Single changes to an antibody Fv against an Arm DNA-binding domain

The target is an Arm DNA-binding domain-containing protein from an unclassified Mucilaginibacter.

Target sequence, possibly one domain of the protein: MKTSQSFRVYFTIKSDKAKDGRAPLYAAVTVNKEKAFIALKQQISLSIWDFGKGAAKGTRDESRTVNAYLDEVRLSLGNCYKELLLKG

Starting Fv, whose heavy (H:) and light (L:) chains are each numbered sequentially: VH: EVQLLESGGGLVQPGGSLRLSCAASGFDDDDPLLMWVRQAPGKGLEWVSSIDVIFDQTFYADTVKGRFTISRDNSKNTLYLQMNSLRAEDTAVYYCARRLNPRTWGLLYWGQGTLVTVSS VL: QSALTQPASVSGSPGQSITISCTGTSSDLRDPNDVSWYQQHPGKAPKLMIYDVSKRPSGVSNRFSGSKSGNTASLTISGLQAEDEADYYCSSSGPRASLVFGTGTKVTVL

Folding the sequences together gives this model.
């Protein structure tokens, strides 16, 4: 690769789209200052979302399940980025 | 080197308005969550407001809701706090602060603060 | 809004160890949380000493350690020195992107 590139993934919810205390979950992907948003087709309770960490709070079953899913999404996106770099 | 610089503080009468600015420089990437923290003279630290920069979602302490507005200018790496209907209890040093990294709530980076005094 | 409860003051002699408590309600600290500790000298901005309950930022002395048990987090300062005299605040994450600070503890070195 000729240049170093940045790659970042953040997770958040859109609280203004909440229904029955649950809001849709998004990934924000940044590559070299350009951002894209991916709707994850999941919803989560506002009461357990940690806006600071971009993850669900606590160790209860719902939180662990969501966080495992987010870890898988982050890994998948990272692998896609690495594959694109290799094809160069 | 990383710097945060607050400005816009001053003396204002009750019911008045001020706009605080926080210029950020030297950060490699933006923290997705930015915030203002204040400290009244001789008192403890109090969280004031946060903004989620992904969707510009804003959050406020109950003591300031409806009177203060957090916002940012992405092109200038600047965070703002518009303060309206100011009261004596809003007198404080106002800090902008940034986290060590986006996976913690630890605030590693602080400006020197800007003093707001609300007095008749 | 609730605040985390800290003792108003703690004192110790040079070379001793002191511990500052930070207590929330069962709902405030029931789950794993993001306890941080800040040192503040007069006229200065707060300095992060501990994050994520027990981790030290680069450049912070290992004389400072953090722990948590139940609804109480603790900051321990070992080998107390004159420059440790300051105000200390704990914090934890709150709902809707908020941050909850403790009431503050003045540490005096005798």
């Amino acid at each position: 690769m000729k240049t170093s590139q940045s790659f970042r993934v953040y997770f958040t919810i859109k609280s203004d789209k909440a229904k029955d205390g649950r809001a849709p979950l998004y990934a924000a992907v940044t590559v070299n200052k350009e951002k894209a948003f991916i709707a994850l087709k999941q919803q989560i309770s506002l009461s357990i979302w940690d806006f600071g960490k971009g993850a669900a709070k606590g160790t209860r079953d719902e939180s662990r399940t969501v966080n495992a899913y987010l870890d898988e999404v982050r890994l998948s996106l990272g692998n896609c980025y690495k594959e694109l770099l290799l094809k160069g | 080197e990383v710097q945060l610089l607050e400005s816009g503080g001053g003396l204002v009468q009750p019911g008045g308005s001020l706009r605080l600015s926080c210029a950020a420089s030297g950060f490699d990437d933006d923290d997705p969550l930015l915030m203002w923290v204040r400290q009244a003279p001789g008192k403890g630290l109090e969280w004031v407001s946060s903004i989620d920069v992904i969707f510009d979602q804003t959050f406020y302490a109950d003591t300031v809701k409806g009177r203060f507005t957090i916002s940012r200018d992405n092109s200038k790496n600047t965070l703002y706090l518009q303060m309206n209907s100011l009261r004596a209890e809003d007198t404080a040093v106002y800090y902008c602060a940034r986290r060590l990294n986006p996976r913690t709530w630890g605030l590693l980076y602080w400006g020197q603060g800007t003093l707001v005094t609300v007095s008749s | 809004q609730s605040a985390l409860t800290q003792p108003a003051s703690v004192s110790g002699s040079p070379g001793q160890s002191i511990t500052i408590s930070c207590t929330g309600t069962s709902s405030d600290l029931r789950d794993p949380n993001d306890v941080s500790w800040y040192q503040q000298h007069p006229g200065k901005a707060p300095k992060l000493m501990i994050y994520d309950v027990s981790k030290r930022p680069s450049g912070v002395s290992n004389r400072f350690s953090g722990s948590k048990s139940g609804n109480t987090a603790s900051l321990t300062i070992s080998g107390l020195q004159a420059e440790d005299e300051a105000d200390y605040y704990c914090s934890s994450s709150g709902p809707r992107a908020s941050l909850v600070f403790g009431t503050g503890t003045k540490v005096t070195v005798l």

All structures and effects on binding here are a model's plausible estimates, not measurements.

How would you describe the impact of L:Arg96Tyr on binding?

Prediction: Positive, most likely. In CDR-L3, the arginine only grazes the target's Phe51, whereas the tyrosine rests against both Phe51 and Ser15. An aromatic ring probably suits this loop phenylalanine better than a charged chain. The heavy chain also resettles: H:Phe55 gains Tyr10 and Phe11, H:Ile54 trades contact with Thr12 and Ala28 for a backbone hydrogen bond to Lys35, and H:Asp52 loses its bond to Thr12. This mutant becomes the current lead, on which further changes are made.

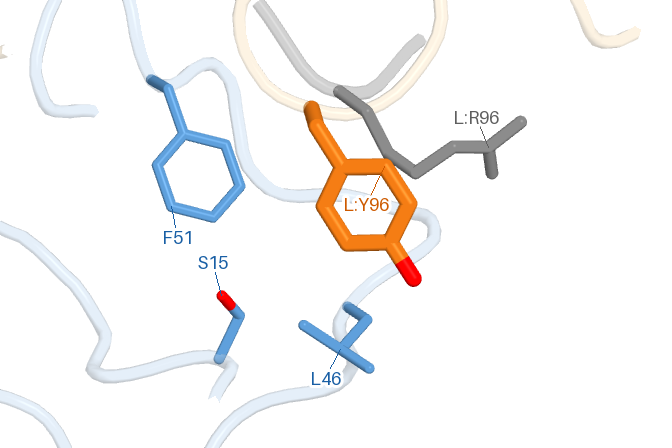
L:Arg96Tyr with target Ser15, Leu46 and Phe51, showing the old side chain in gray, the new in orange and the target in blue. Throughout, dashed lines are the polar contacts of just the one model drawn; the description keeps to bonds found in a majority of the models.

Does the H:Arg103Gln mutant gain or lose affinity for the target?

Prediction: Neither; affinity is about that of the current lead. Arginine and glutamine at this CDR-H3 position both just brush the target's Lys53, so the positive charge seems dispensable. The change is not kept.

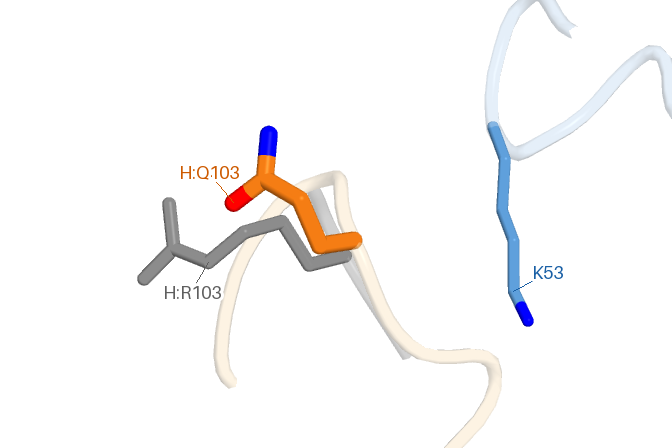
H:Arg103Gln with target Lys53.

What happens to binding when the binder carries H:Arg103Asp?

Prediction: Binding probably deteriorates. An acid near the target's Lys53 sounds attractive, but the aspartate remains as peripheral as the arginine. H:Trp105 gains contact with Lys53, while L:Asp34 loses its salt bridge to that lysine and H:Phe55 leaves Tyr10 and Phe11. Since glutamine is tolerated, the added negative charge may be what unsettles the interface. The lead keeps its arginine.

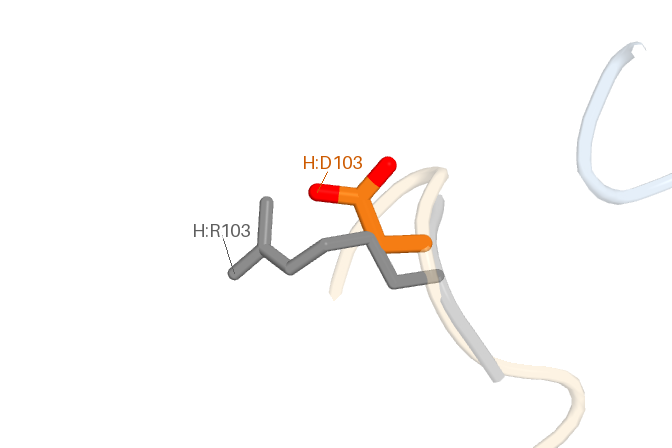
H:Arg103Asp, with no target residue near enough to be drawn.

With H:Trp105Phe, is binding tightened or loosened?

Prediction: Greatly loosened, by the look of it. This CDR-H3 tryptophan hydrogen-bonds to the target's Asp50 and lies against Asp50 and Gly52. Phenylalanine, smaller and without a donor, touches Gly52 and Lys53 but lets go of Asp50. H:Arg99 also stops pressing on Gly52. An aromatic ring alone appears insufficient, and the tryptophan stays.

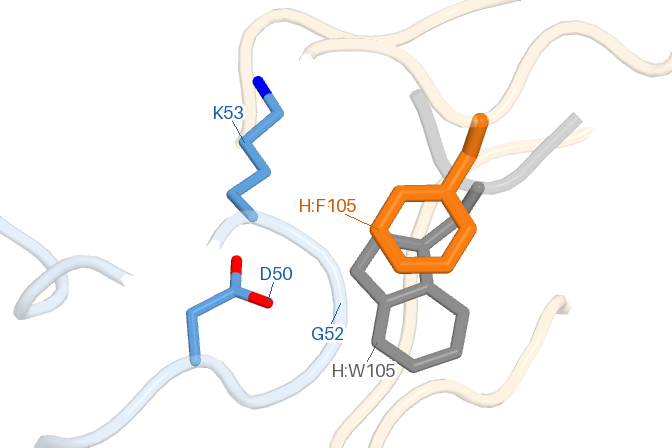
H:Trp105Phe with target Asp50, Gly52 and Lys53.

Does H:Arg99Ala cost us anything in binding?

Prediction: Yes, it weakens binding. From CDR-H3, the arginine reaches the target's Gly52, lying against it and hydrogen-bonding to its backbone. Alanine makes no lasting contact, presumably for want of length and a donor. The salt bridge from L:Asp34 to Lys53 and the bond from H:Ile54 to Lys35 also disappear, and a new backbone bond between L:Asn33 and Lys53 does not compensate. The change is dropped.

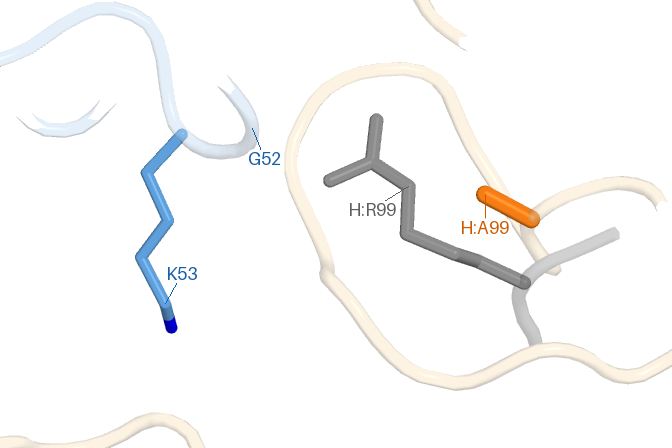
H:Arg99Ala with target Gly52 and Lys53.

Does the H:Phe55Tyr mutant represent an improvement in binding?

Prediction: No, a regression. This CDR-H2 phenylalanine nestles among the target's strand residues Tyr10, Phe11, Thr12, Tyr26, Ala27, Ala28 and Phe37. Tyrosine retains only Thr12 and Phe37 and picks up Lys14 in the adjoining loop. The site probably accommodates the extra hydroxyl poorly, so the lead keeps phenylalanine.

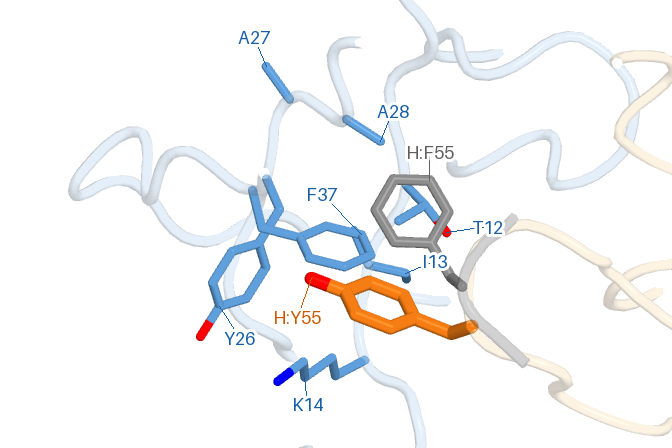
H:Phe55Tyr with target Thr12, Ile13, Lys14, Tyr26, Ala27, Ala28 and Phe37.

How would you describe the impact of H:Pro102Tyr on binding?

Prediction: Negligible, most likely. The CDR-H3 proline merely skirts the target's Gly52 and Lys53, and so does the much larger tyrosine. The added ring seems to find no surface to cover, and it is not adopted.

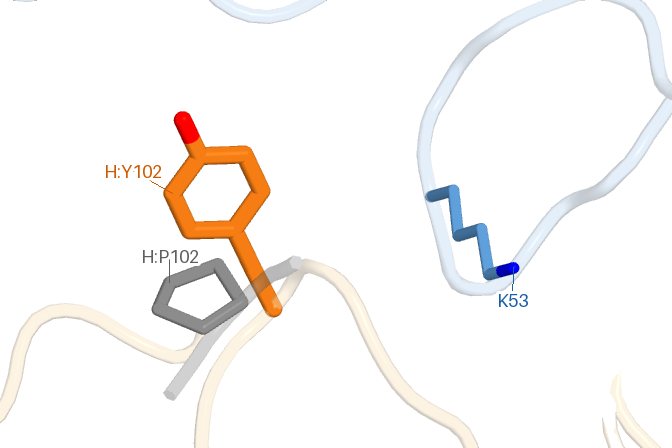
H:Pro102Tyr with target Lys53.

Does the H:Leu33Asp mutant gain or lose affinity?

Prediction: Neither; affinity is essentially unchanged. The CDR-H1 leucine has only a glancing contact with the target's Gly52, and aspartate has no consistent one. H:Pro32 loses Tyr10 and L:Asp34 loses its salt bridge to Lys53, which suggests that neither interaction is decisive alone. The current lead stands.

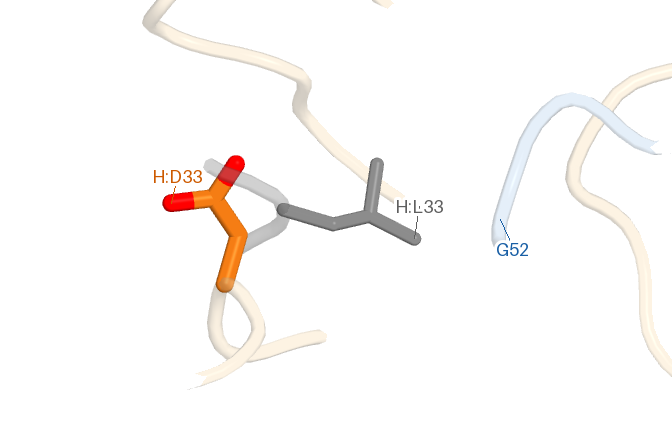
H:Leu33Asp with target Gly52.

What happens to binding when the binder carries H:Trp105His?

Prediction: Binding probably deteriorates sharply. Histidine preserves the hydrogen bond to the target's Asp50 and touches Gly52 and Lys53, but its small ring no longer lies against Asp50. CDR-H2 shifts too, regaining contacts with Thr12 while H:Phe55 gives up Tyr10 and Phe11. The hydrogen bond apparently needs the broad indole surface alongside it. The mutant is set aside.

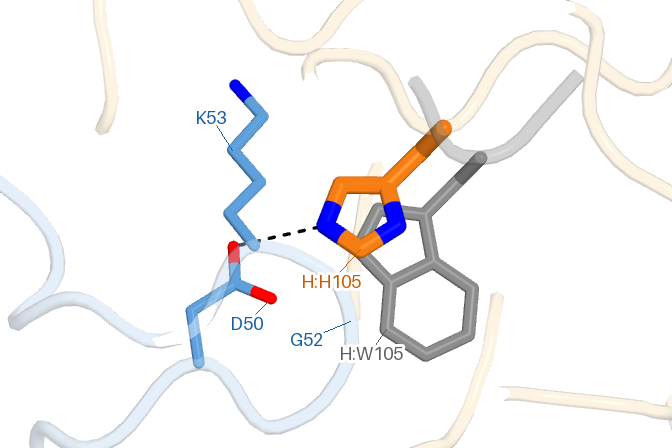
H:Trp105His with target Asp50, Gly52 and Lys53.

With H:Trp105Arg, is binding tightened or loosened?

Prediction: Much loosened, it seems. Arginine forms a salt bridge with the target's Asp50 and still meets Gly52, but H:Arg99 loses its close fit to Gly52, H:Ile54 its bond to Lys35 and H:Phe55 its contact with Tyr26. Like phenylalanine and histidine, arginine fails to lie against Asp50 as tryptophan does, so shape probably matters more here than charge pairing. Tryptophan remains.

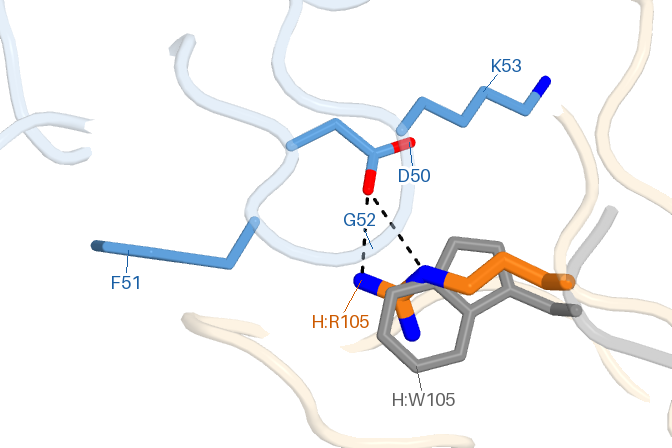
H:Trp105Arg with target Asp50, Phe51, Gly52 and Lys53.

Does L:Ala97Ile cost us anything in binding?

Prediction: No cost; binding holds. The CDR-L3 alanine is at the fringe of the target's Phe51, and isoleucine reaches far enough to sit against it. The contacts do not explain why this hydrophobic pairing brings no gain. The lead retains alanine.

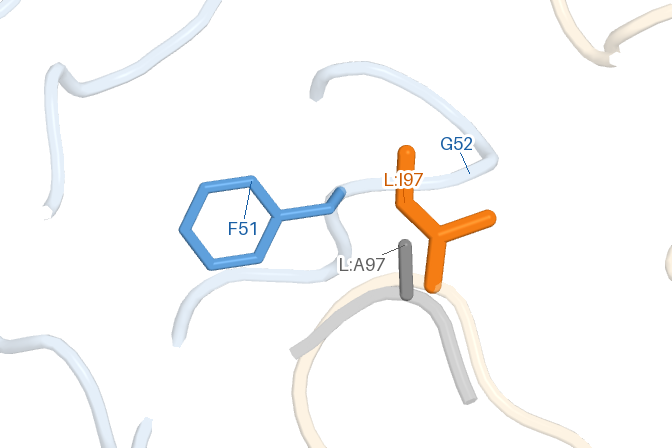
L:Ala97Ile with target Phe51 and Gly52.

Does the L:Ser93Asp mutant represent an improvement in binding?

Prediction: No, it is a step back. The CDR-L3 serine hardly reaches the target's Lys57. Aspartate makes a salt bridge with it but also comes close to the target's Asp50, and that repulsion may outweigh the attraction. CDR-H2 slips back toward its starting arrangement as well, with H:Phe55 leaving Tyr10 and Phe11. The change is not carried forward.

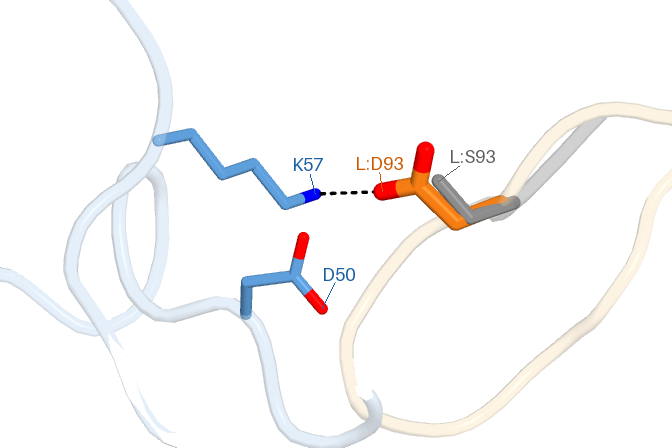
L:Ser93Asp with target Asp50 and Lys57.

How would you describe the impact of H:Asp52Asn on binding?

Prediction: Most likely positive. This CDR-H2 residue has little direct contact either way, with aspartate skimming the target's Thr12 and asparagine skimming Phe51. However, nearby H:Gln57 now settles against both Thr12 and Phe51, although H:Phe55 loses Tyr26. The benefit may be indirect, a neutral amide letting the loop fit better beside these uncharged residues. This mutant, which also carries L:Arg96Tyr, becomes the current lead.

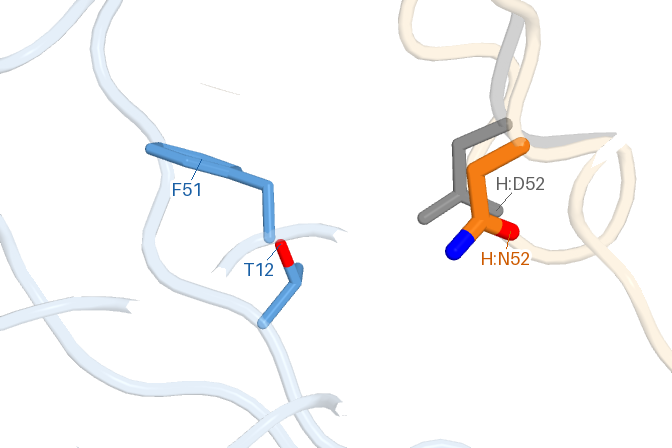
H:Asp52Asn with target Thr12 and Phe51.

Does the H:Phe55Leu mutant gain or lose affinity?

Prediction: It loses affinity. Leucine holds on to the target's Thr12 and Phe37 but misses Tyr10, Phe11, Ala27 and Ala28. H:Asp30 loses its backbone bond to Tyr10 and H:Gln57 its bond to the Ile13 backbone, while H:Asp56 gains a salt bridge with Lys35. Being hydrophobic is apparently not enough without the reach of the flat ring. The lead is unchanged.

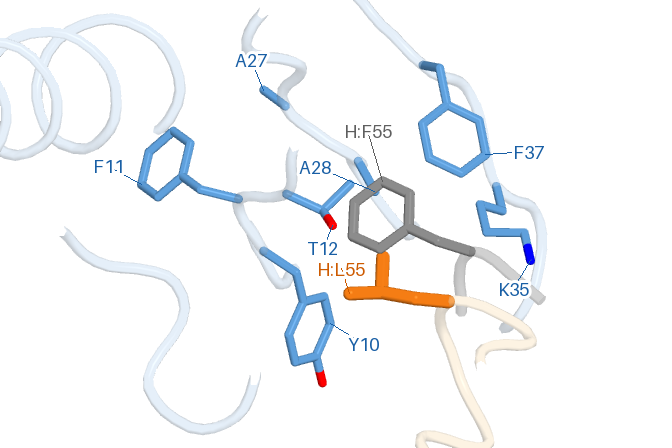
H:Phe55Leu with target Tyr10, Phe11, Thr12, Ala27, Ala28, Lys35 and Phe37.

What happens to binding when the binder carries L:Ala97Pro?

Prediction: Binding probably deteriorates severely. The alanine only lightly touches the target's Phe51 and Gly52, yet with proline the complex cannot be placed reliably, so there are no new contacts to interpret. Since isoleucine is tolerated, the likely problem is the backbone: proline removes an amide hydrogen and may distort CDR-L3 next to L:Tyr96. The change is discarded.

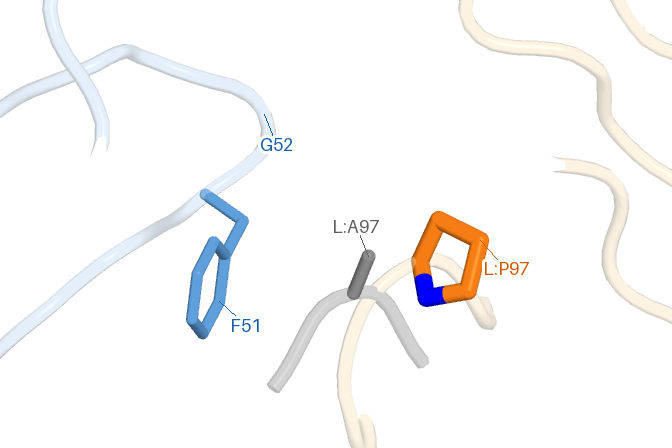
L:Ala97Pro with target Phe51 and Gly52.

With H:Gln57Trp, is binding tightened or loosened?

Prediction: Loosened, by the look of it. The CDR-H2 glutamine fits against the target's Thr12 and Phe51 and hydrogen-bonds to Thr12 and the Ile13 backbone. Tryptophan keeps the Thr12 bond and the Phe51 contact but loses the Ile13 bond and the close fit to Thr12. A slim amide that can both donate and accept probably suits this strand better. Glutamine stays.

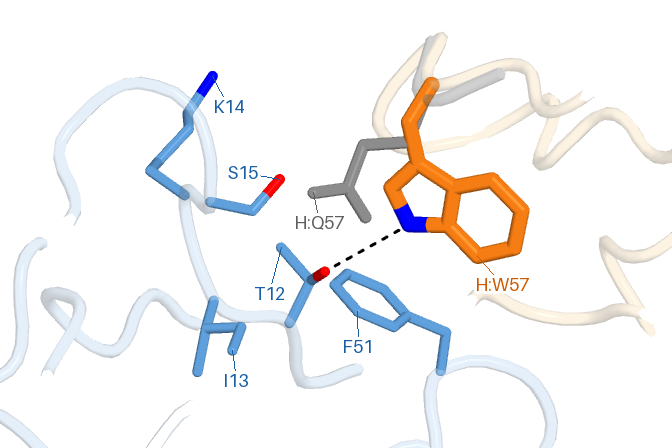
H:Gln57Trp with target Thr12, Ile13, Lys14, Ser15 and Phe51.

Does H:Phe55Tyr cost us anything in binding now that the lead carries H:Asp52Asn?

Prediction: Yes, binding weakens. This time tyrosine keeps the phenylalanine's contacts apart from Ala27 and adds hydrogen bonds to the target's backbone at Tyr10, Tyr26 and Ala28, while H:Trp105 gains Lys53. These contacts do not readily explain the loss. Burying the hydroxyl may cost more in lost water and fit than its bonds repay. The change is not kept.

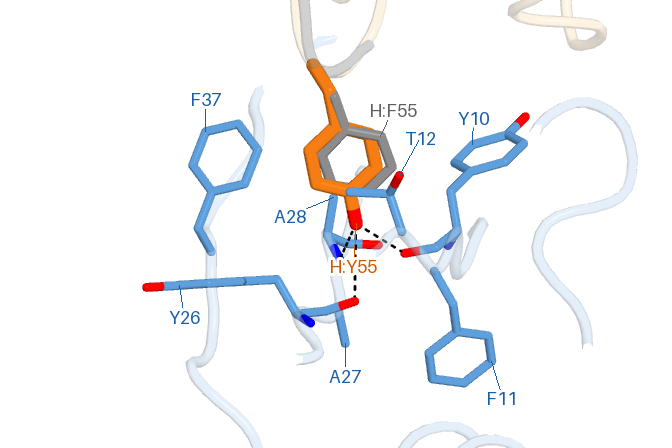
H:Phe55Tyr with target Tyr10, Phe11, Thr12, Tyr26, Ala27, Ala28 and Phe37.

The best design overall is L:Arg96Tyr/H:Asp52Asn, which has a confidently modelled interface and is predicted to bind far better than the starting Fv.

Final sequence: VH: EVQLLESGGGLVQPGGSLRLSCAASGFDDDDPLLMWVRQAPGKGLEWVSSINVIFDQTFYADTVKGRFTISRDNSKNTLYLQMNSLRAEDTAVYYCARRLNPRTWGLLYWGQGTLVTVSS VL: QSALTQPASVSGSPGQSITISCTGTSSDLRDPNDVSWYQQHPGKAPKLMIYDVSKRPSGVSNRFSGSKSGNTASLTISGLQAEDEADYYCSSSGPYASLVFGTGTKVTVL

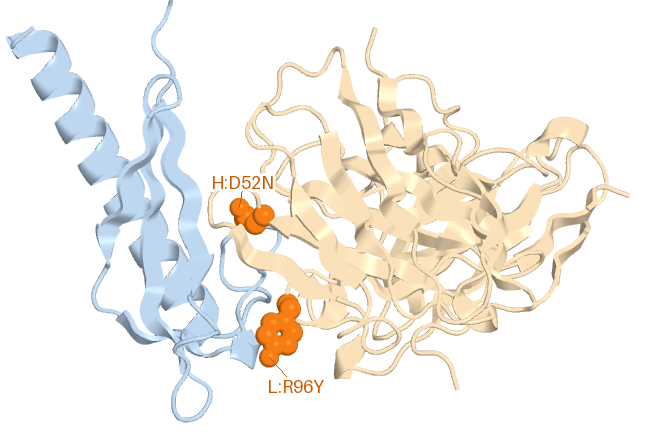
The final complex, with the target pale blue, the binder pale orange and the side chains that differ from the start as orange spheres.

The predictions favor a binder that holds both the target's strands and its loop from Asp50 to Lys53. On the strands, they favor phenylalanine at H:55, spanning Tyr10, Phe11, Thr12, Ala27, Ala28 and Phe37, and glutamine at H:57, bonding to Thr12 and the Ile13 backbone, with neutral asparagine nearby at H:52. H:Asp30 pairs with Arg8 and H:Ile54 bonds to Lys35 in the final model, though neither is tested by a change.

On the loop, they favor tryptophan at H:105, both covering and hydrogen-bonding to Asp50, a long donor such as arginine at H:99 for the Gly52 backbone, and tyrosine at L:96 against Phe51. The changes tried at H:33 and H:102 make little predicted difference.

The predictions argue against replacing H:Trp105 or H:Phe55 even with similar residues, shortening H:Arg99, putting a bulky ring at H:57, placing aspartate at H:103 or at L:93 near Asp50, and introducing proline at L:97. An added salt bridge or hydrogen bond is not by itself a sign of better predicted binding when it brings repulsion or a poorer fit.